# Designing a Minibinder Against a Nudix Hydrolase Domain

The target is a Nudix hydrolase domain-containing protein from leotiomyceta, a large group of fungi.

Target sequence: MGYLTYESDSSVADFAVSKQEYLTSRPEVSFGYIATSSLVFDTKAASEHRILLLQRAETDDDAGKWEPPGGACDDWDKTILGAAARELREEASLDAKWIGGPVDRPHFFALEDGKRVCQFNFLVCVDMSNQAVKLSPDEHQRFVWATEDEVKSGEVGGIDIEFTRDEVQRTVLAAFHHARNIHV

Starting binder sequence: MRFEEDLPIESLRDLWYLLYIISSPEYKNASKEERREILEELERELEESPDPEYFRKVIRELMR

Here is the predicted structure of the unmutated complex.
């Protein structure tokens, strides 16, 4: 894993631990797997917040549906926060500048093999002045930077946006509320 | 009494959320009154559950 140099807000300090440390300290939980989702906003955006959404590859489950960057927290990720930053770099070629949140309640779901997953949703800021989105095409085929109104309408520039789950749309909309409150 | 495996998937997700809340350092390190406040909020959130009476019972036992 290359260096991940993001700053983090005190509100996410509980996630600056490994998946194993997190789970061991919380024997009460019903899940054994952790995933992350990054609600990504550009710190250099002029006046209107836009969130990064990625379209899943046609070769994947939920083919063609949209989601924020994210994925499983691996056993070798040093922290859950680091997993979120790693996934953003892997999927979108973006380096997180700052991580906060969490946004909304976690998402809880079971995979087809019965694995119980808890997904934590983080507010993530990037500086787009010297980097650009570059997708990993075997994972995602397209991206958009969507406004809150475009998310509500389900359309960005003539592209229909269908999320992988209804909870995802709810969390994406909640992220705009958080983004407005960062320094306004 | 209803066993966990008899709950529909939507209520299981709410149970997983409840277990997540009570596992947190915020809850574990809270005073008894602060825990009660957390549980009262959780009870309100879970009124939208398909099984609100189950969660009312569980939460009220946690308050005792």

Every structure and every outcome described here is computed, not measured, so experiments could disagree.

## p.Trp16Asp and p.Leu19Arg

Together, p.Trp16Asp and p.Leu19Arg are expected to help binding, and this candidate becomes the incumbent. Both positions are on the binder's first helix. Trp16 lies against the target's Ser30, Phe108, Phe109 and Arg116. Asp16 gives up some of that packing but hydrogen-bonds to Ser30 and forms a salt bridge with Arg116. A likely reason is that a negative side chain suits the positive Arg116. Arg19 is less obviously useful, since it brings a second positive charge near Arg116.

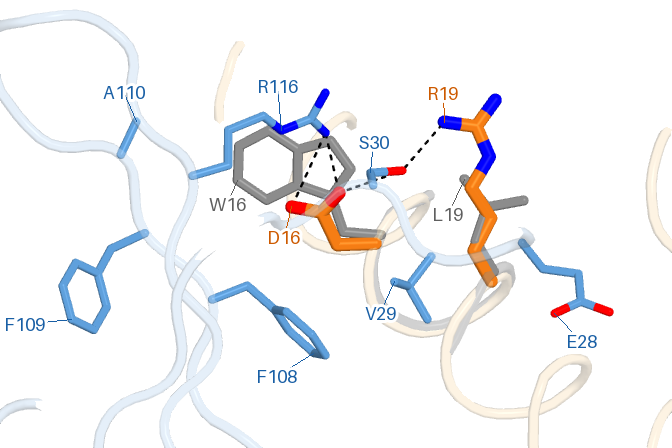
Binder mutations p.Trp16Asp and p.Leu19Arg near the target's Ser30, Phe108 and Arg116, with the old side chains in gray, the new ones in orange and the target's residues in blue. Here and below, any dashes link polar atoms that lie close in one sampled model; the text goes by what most predictions agree on, which may be fewer bonds.

## p.Asp16Val and p.Tyr17Gln

The pair p.Asp16Val and p.Tyr17Gln is expected to hurt badly, so the incumbent stays. In the incumbent, Asp16 holds the target's Ser30 and Arg116, while its neighbor Tyr17 packs against Arg105, Pro106 and Phe108. The model cannot place this candidate reliably, which leaves no new contacts to read. Valine has no charge to offer Arg116, and glutamine has no aromatic ring, so either loss could contribute.

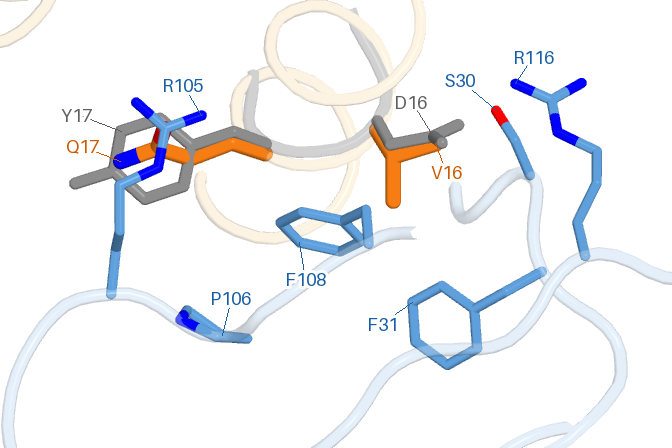
Binder mutations p.Asp16Val and p.Tyr17Gln, laid onto the earlier design's pose, near the target's Ser30, Arg105, Phe108 and Arg116.

## p.Tyr17Asp and p.Pro25Ile

With p.Tyr17Asp and p.Pro25Ile, binding is expected to suffer greatly, and the incumbent is kept. Tyr17 packs on the target's Arg105, Pro106 and Phe108; Pro25, at the start of the binder's second helix, rests on the target's Asp14. Once again the predicted pose is unreliable. The small, charged Asp17 probably makes a poor substitute for an aromatic ring beside Pro106 and Phe108, though the part played by Ile25 is unknown.

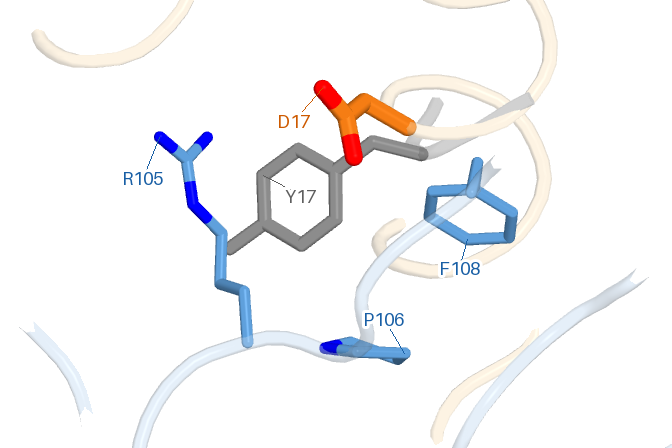
Binder mutation p.Tyr17Asp near the target's Arg105, Pro106 and Phe108.

## p.Lys28Asp and p.Leu46Ile

Combining p.Lys28Asp with p.Leu46Ile is expected to hurt a great deal; the incumbent does not change. Lys28, on the second helix, forms a salt bridge with the target's Glu28 and hydrogen-bonds to the backbone of Ser25. Asp28 keeps neither contact, plausibly because two negative side chains repel. On the third helix, Ile46 makes only a faint contact with the target's Arg105, where Leu46 has no lasting one.

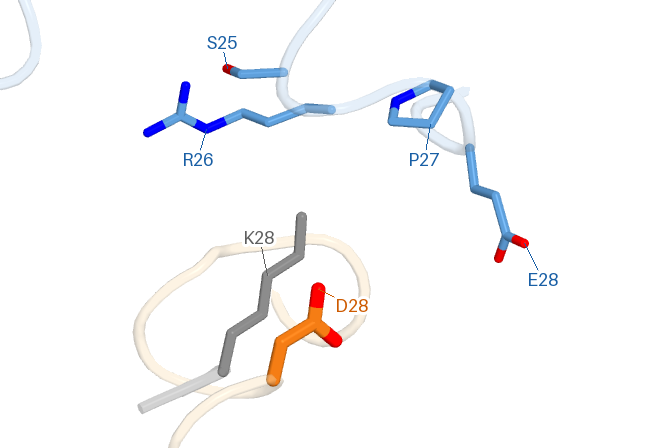
Binder mutation p.Lys28Asp near the target's Ser25, Arg26 and Glu28.

## p.Leu12Arg and p.Tyr20Trp

The mutations p.Leu12Arg and p.Tyr20Trp are expected to help, and the candidate carrying them is the new incumbent. Both are on the first helix. Tyr20 already packs on the target's Pro106, Phe108 and Phe120. Trp20 keeps all three, adds Phe31 and gains a hydrogen bond to Tyr22. The larger aromatic surface probably suits this greasy patch. Arg12 makes no lasting contact, whereas Leu12 only grazes Arg116, so its share is unclear.

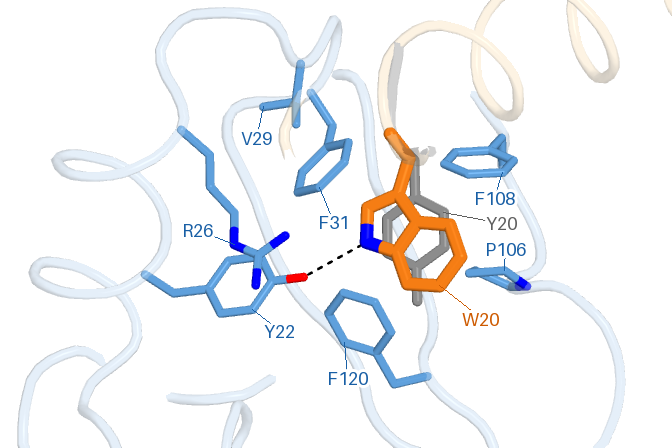
Binder mutation p.Tyr20Trp near the target's Tyr22, Phe31, Pro106, Phe108 and Phe120.

## p.Asp16His, p.Ser24Arg and p.Pro25Gln

Taken together, p.Asp16His, p.Ser24Arg and p.Pro25Gln are expected to hurt, leaving the incumbent in place. His16 keeps the hydrogen bond to the target's Ser30 and the packing on Phe108, but the salt bridge with Arg116 is gone. Histidine lacks aspartate's negative charge, which may explain part of the drop. Arg24, in the loop after the first helix, loses a faint contact with Arg26, and Gln25 touches Asp14 and Arg26 as lightly as Pro25 does.

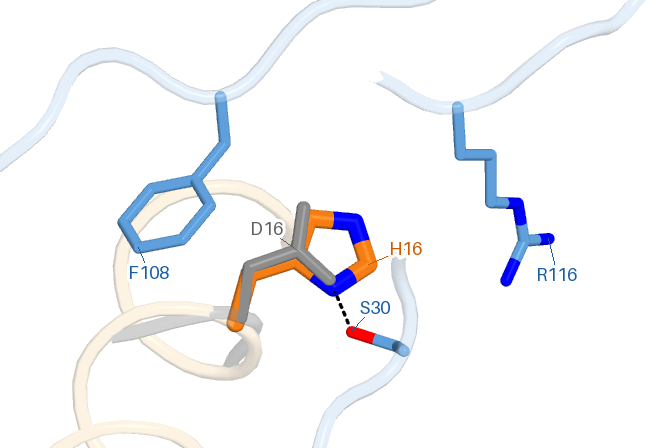
Binder mutation p.Asp16His near the target's Ser30, Phe108 and Arg116.

## p.Arg13Trp and p.Tyr17Phe

Joining p.Arg13Trp to p.Tyr17Phe is expected to hurt, so the incumbent stands. In the incumbent, Arg13 packs on the target's Glu167. Trp13 turns to Phe108 and Phe109 instead, while Phe17 retains Tyr17's packing on Arg105, Pro106 and Phe108. These contacts do not clearly explain the result: Trp13 gains aromatic neighbors, and Phe17 appears to lose nothing but a hydroxyl.

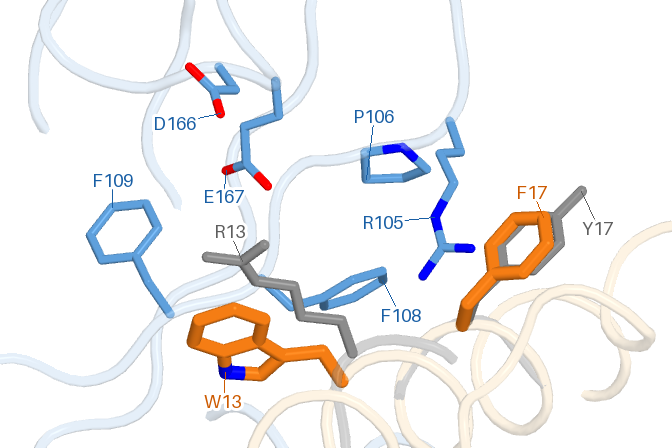
Binder mutations p.Arg13Trp and p.Tyr17Phe near the target's Arg105, Phe108, Phe109 and Glu167.

## p.Arg13Tyr, p.Lys28His and p.Leu46Phe

For p.Arg13Tyr, p.Lys28His and p.Leu46Phe, the combined effect is expected to hurt, and the incumbent holds. Tyr13 leaves the target's Glu167, packs on Phe108 and Phe109, and hydrogen-bonds to the backbone of Ala110. His28, however, retains only a light touch on Glu28, losing both the salt bridge and the hydrogen bond to Ser25's backbone. Histidine usually carries less positive charge than lysine, a possible reason. Phe46 touches Arg105 as faintly as Leu46.

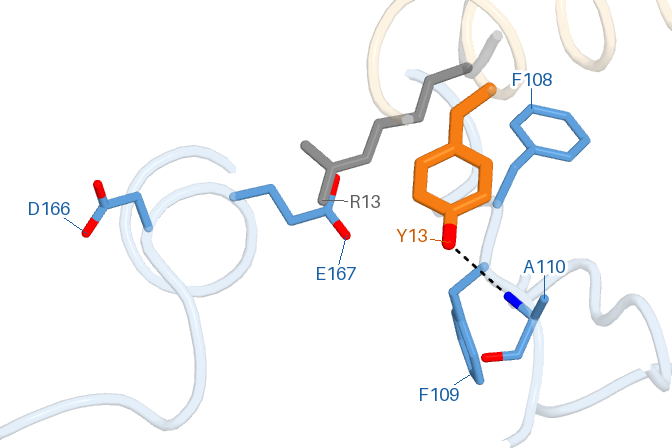
Binder mutation p.Arg13Tyr near the target's Phe108, Phe109, Ala110 and Glu167.

## p.Ser23Phe and p.Pro25Asp

The combination of p.Ser23Phe and p.Pro25Asp is expected to hurt; the incumbent remains. Ser23, near the end of the first helix, hydrogen-bonds to the target's Arg26 and packs on Arg26 and Glu28. Phe23 keeps only the packing on Glu28, as its side chain cannot hydrogen-bond in the same way. Asp25 does form a new salt bridge with Arg26, but that is apparently not enough to compensate.

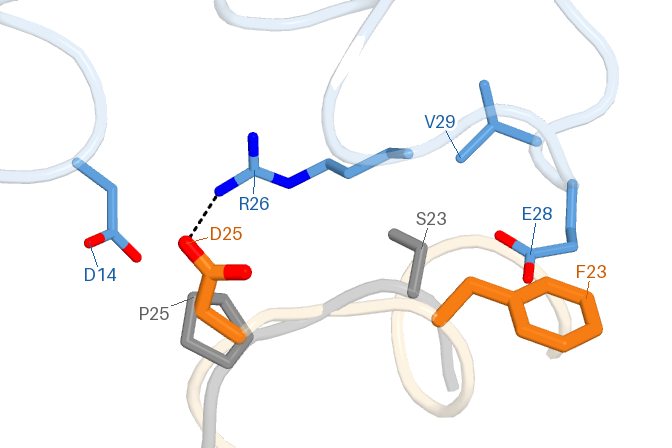
Binder mutations p.Ser23Phe and p.Pro25Asp near the target's Asp14, Arg26 and Glu28.

## p.Asp16Asn and p.Tyr17Phe

Pairing p.Asp16Asn with p.Tyr17Phe is expected to hurt severely, and the incumbent is retained. Both changes are small: asparagine is close to aspartate in size but uncharged, and phenylalanine is tyrosine without its hydroxyl. Even so, the model finds no trustworthy pose. The missing negative charge opposite the target's Arg116 is a reasonable suspect, but this pair cannot separate the two mutations.

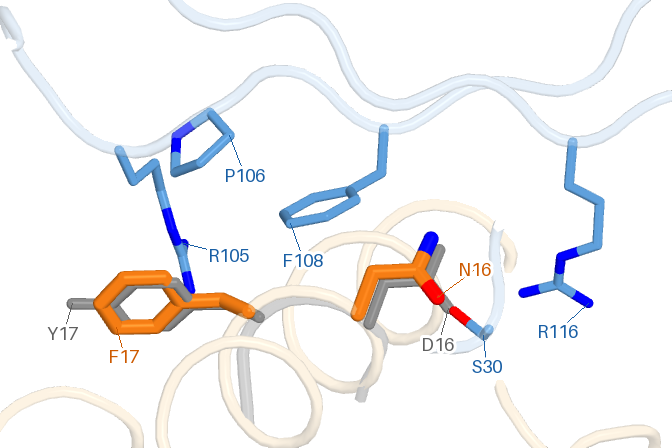
Binder mutations p.Asp16Asn and p.Tyr17Phe, laid onto the earlier design's pose, near the target's Ser30, Arg105, Phe108 and Arg116.

## p.Asp16Met, p.Arg19Glu and p.Ile22Arg

As a set, p.Asp16Met, p.Arg19Glu and p.Ile22Arg are expected to hurt badly, so the incumbent is unchanged. Met16 packs on the target's Phe31, Phe108 and Arg116 but loses the hydrogen bond to Ser30 and the salt bridge. Glu19 gains hydrogen bonds to Ser30 and its backbone, and Arg22 loses a faint contact with Glu28. Greasy packing by Met16 probably cannot replace its charge pairing with Arg116.

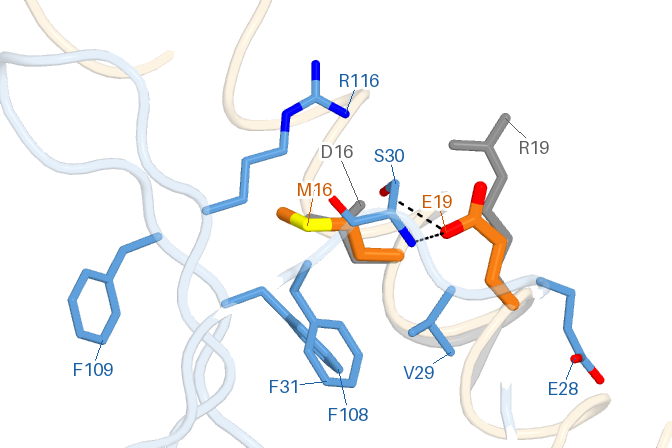
Binder mutations p.Asp16Met and p.Arg19Glu near the target's Ser30, Phe31, Phe108 and Arg116.

## p.Trp20Val and p.Ser23Tyr

Changing the first helix through p.Trp20Val and p.Ser23Tyr is expected to hurt greatly; the incumbent is not replaced. Val20 packs only on the target's Phe31, losing Tyr22, Pro106, Phe108 and Phe120, most likely because it is small and not aromatic. Tyr23 still packs on Arg26 and Glu28, but its hydrogen bond moves from Arg26 to Glu28. Elsewhere, the binder's Asp16 and Lys28 both lose their salt bridges.

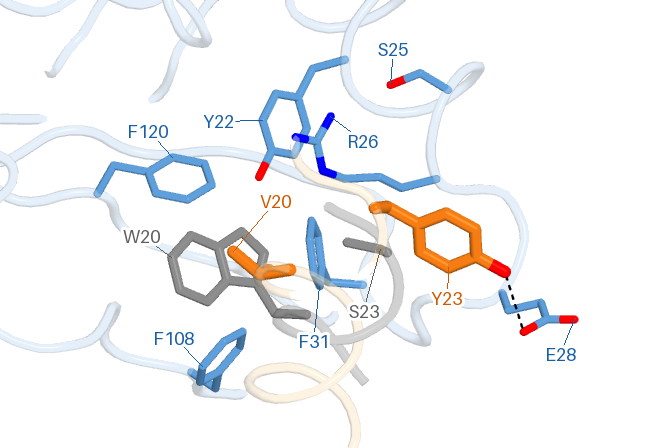
Binder mutations p.Trp20Val and p.Ser23Tyr near the target's Tyr22, Arg26, Glu28, Phe31 and Phe108.

## p.Arg13Lys, p.Asp14Glu and p.Tyr17Ile

The trio p.Arg13Lys, p.Asp14Glu and p.Tyr17Ile is expected to hurt, and the incumbent carries on. Lys13 forms a salt bridge with the target's Glu167. Glu14, though still negative, loses Asp14's salt bridge with Arg105, which the binder's Glu45 picks up instead. Ile17 keeps Arg105 and Phe108 but drops Pro106, perhaps because it lacks an aromatic ring.

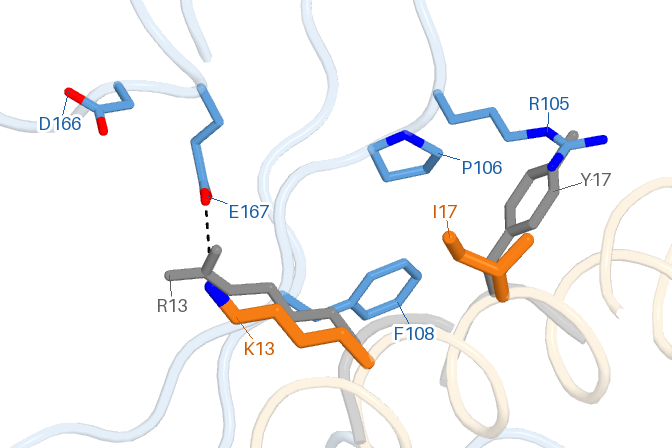
Binder mutations p.Arg13Lys and p.Tyr17Ile near the target's Arg105, Pro106, Phe108 and Glu167.

## p.Arg19Lys and p.Lys28Phe

Together, p.Arg19Lys and p.Lys28Phe are expected to hurt severely, so the incumbent survives. Arg19 only brushes the target's Glu28, Val29 and Ser30, and lysine preserves its positive charge. Lys28 has more to lose, since an uncharged phenylalanine cannot form its salt bridge with Glu28. That is the likelier cause, but with no reliable pose the contacts cannot confirm it.

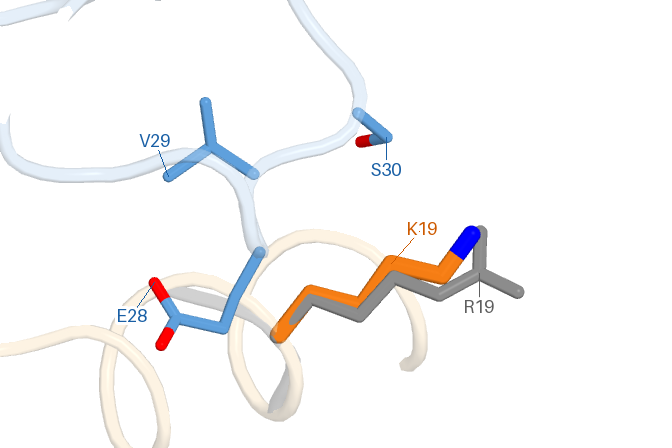
Binder mutation p.Arg19Lys, laid onto the earlier design's pose, near the target's Glu28, Val29 and Ser30.

## p.Ile9Glu, p.Arg13Asn and p.Glu43Ala

The mutations p.Ile9Glu, p.Arg13Asn and p.Glu43Ala are together expected to help, and their candidate takes over as the incumbent. Ile9, early in the first helix, has no lasting contact; Glu9 forms a salt bridge with the target's Arg116 and hydrogen-bonds to Ala110's backbone. Asn13 leaves Glu167, packs on Phe108 and hydrogen-bonds to its backbone and to Arg116. Added polar and charged pairing around Arg116 may account for the gain. Ala43, on the third helix, makes no lasting contact, as with Glu43.

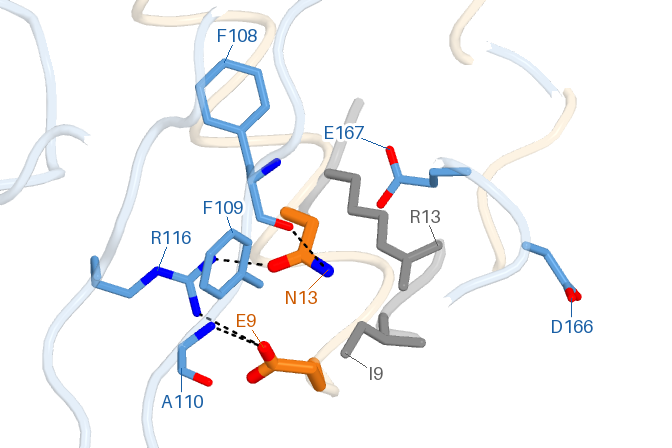
Binder mutations p.Ile9Glu and p.Arg13Asn near the target's Phe108, Ala110, Arg116 and Glu167.

This last incumbent is the best design overall, and it is predicted to bind far better than the starting one.

Final binder sequence: MRFEEDLPEESRNDLDYLRWIISSPEYKNASKEERREILEELARELEESPDPEYFRKVIRELMR

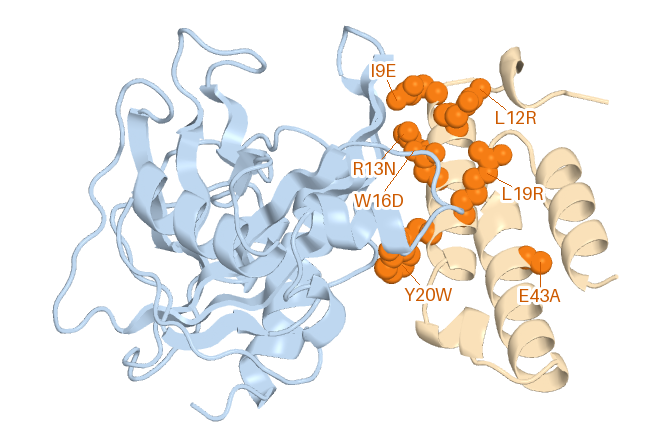
The whole final complex, with the target in pale blue, the binder in pale orange and the side chains that differ from the start as orange spheres.

## What this target wants from a binder

The predictions favor a first helix that matches charge to charge and ring to ring. Around the target's Arg116, they favor negative or polar side chains: Asp16, joined by Glu9 and Asn13. Every candidate replacing Asp16, whether with valine, histidine, asparagine or methionine, is expected to do worse, though always alongside other mutations. At position 13, tryptophan, tyrosine and lysine all appear in losing combinations, while asparagine appears in a winning one.

Against the target's Phe31, Pro106, Phe108 and Phe120, position 20 favors a broad aromatic, with tryptophan the best seen and valine a poor stand-in. Tyr17 is also worth keeping. Phenylalanine can preserve its packing, but neither candidate carrying it is expected to improve, and neither tests it alone.

On the second helix, position 28 calls for lysine, which pairs with the target's Glu28; aspartate, histidine and phenylalanine all feature in weaker candidates. Ser23 and Asp14 also look best left alone, the first small and polar beside Arg26, the second negative beside Arg105. The things to avoid are a negative charge facing Glu28, the loss of the negative charge at position 16, and a small side chain where Trp20 sits. Because the mutations always came in groups, these remain preferences to test one at a time.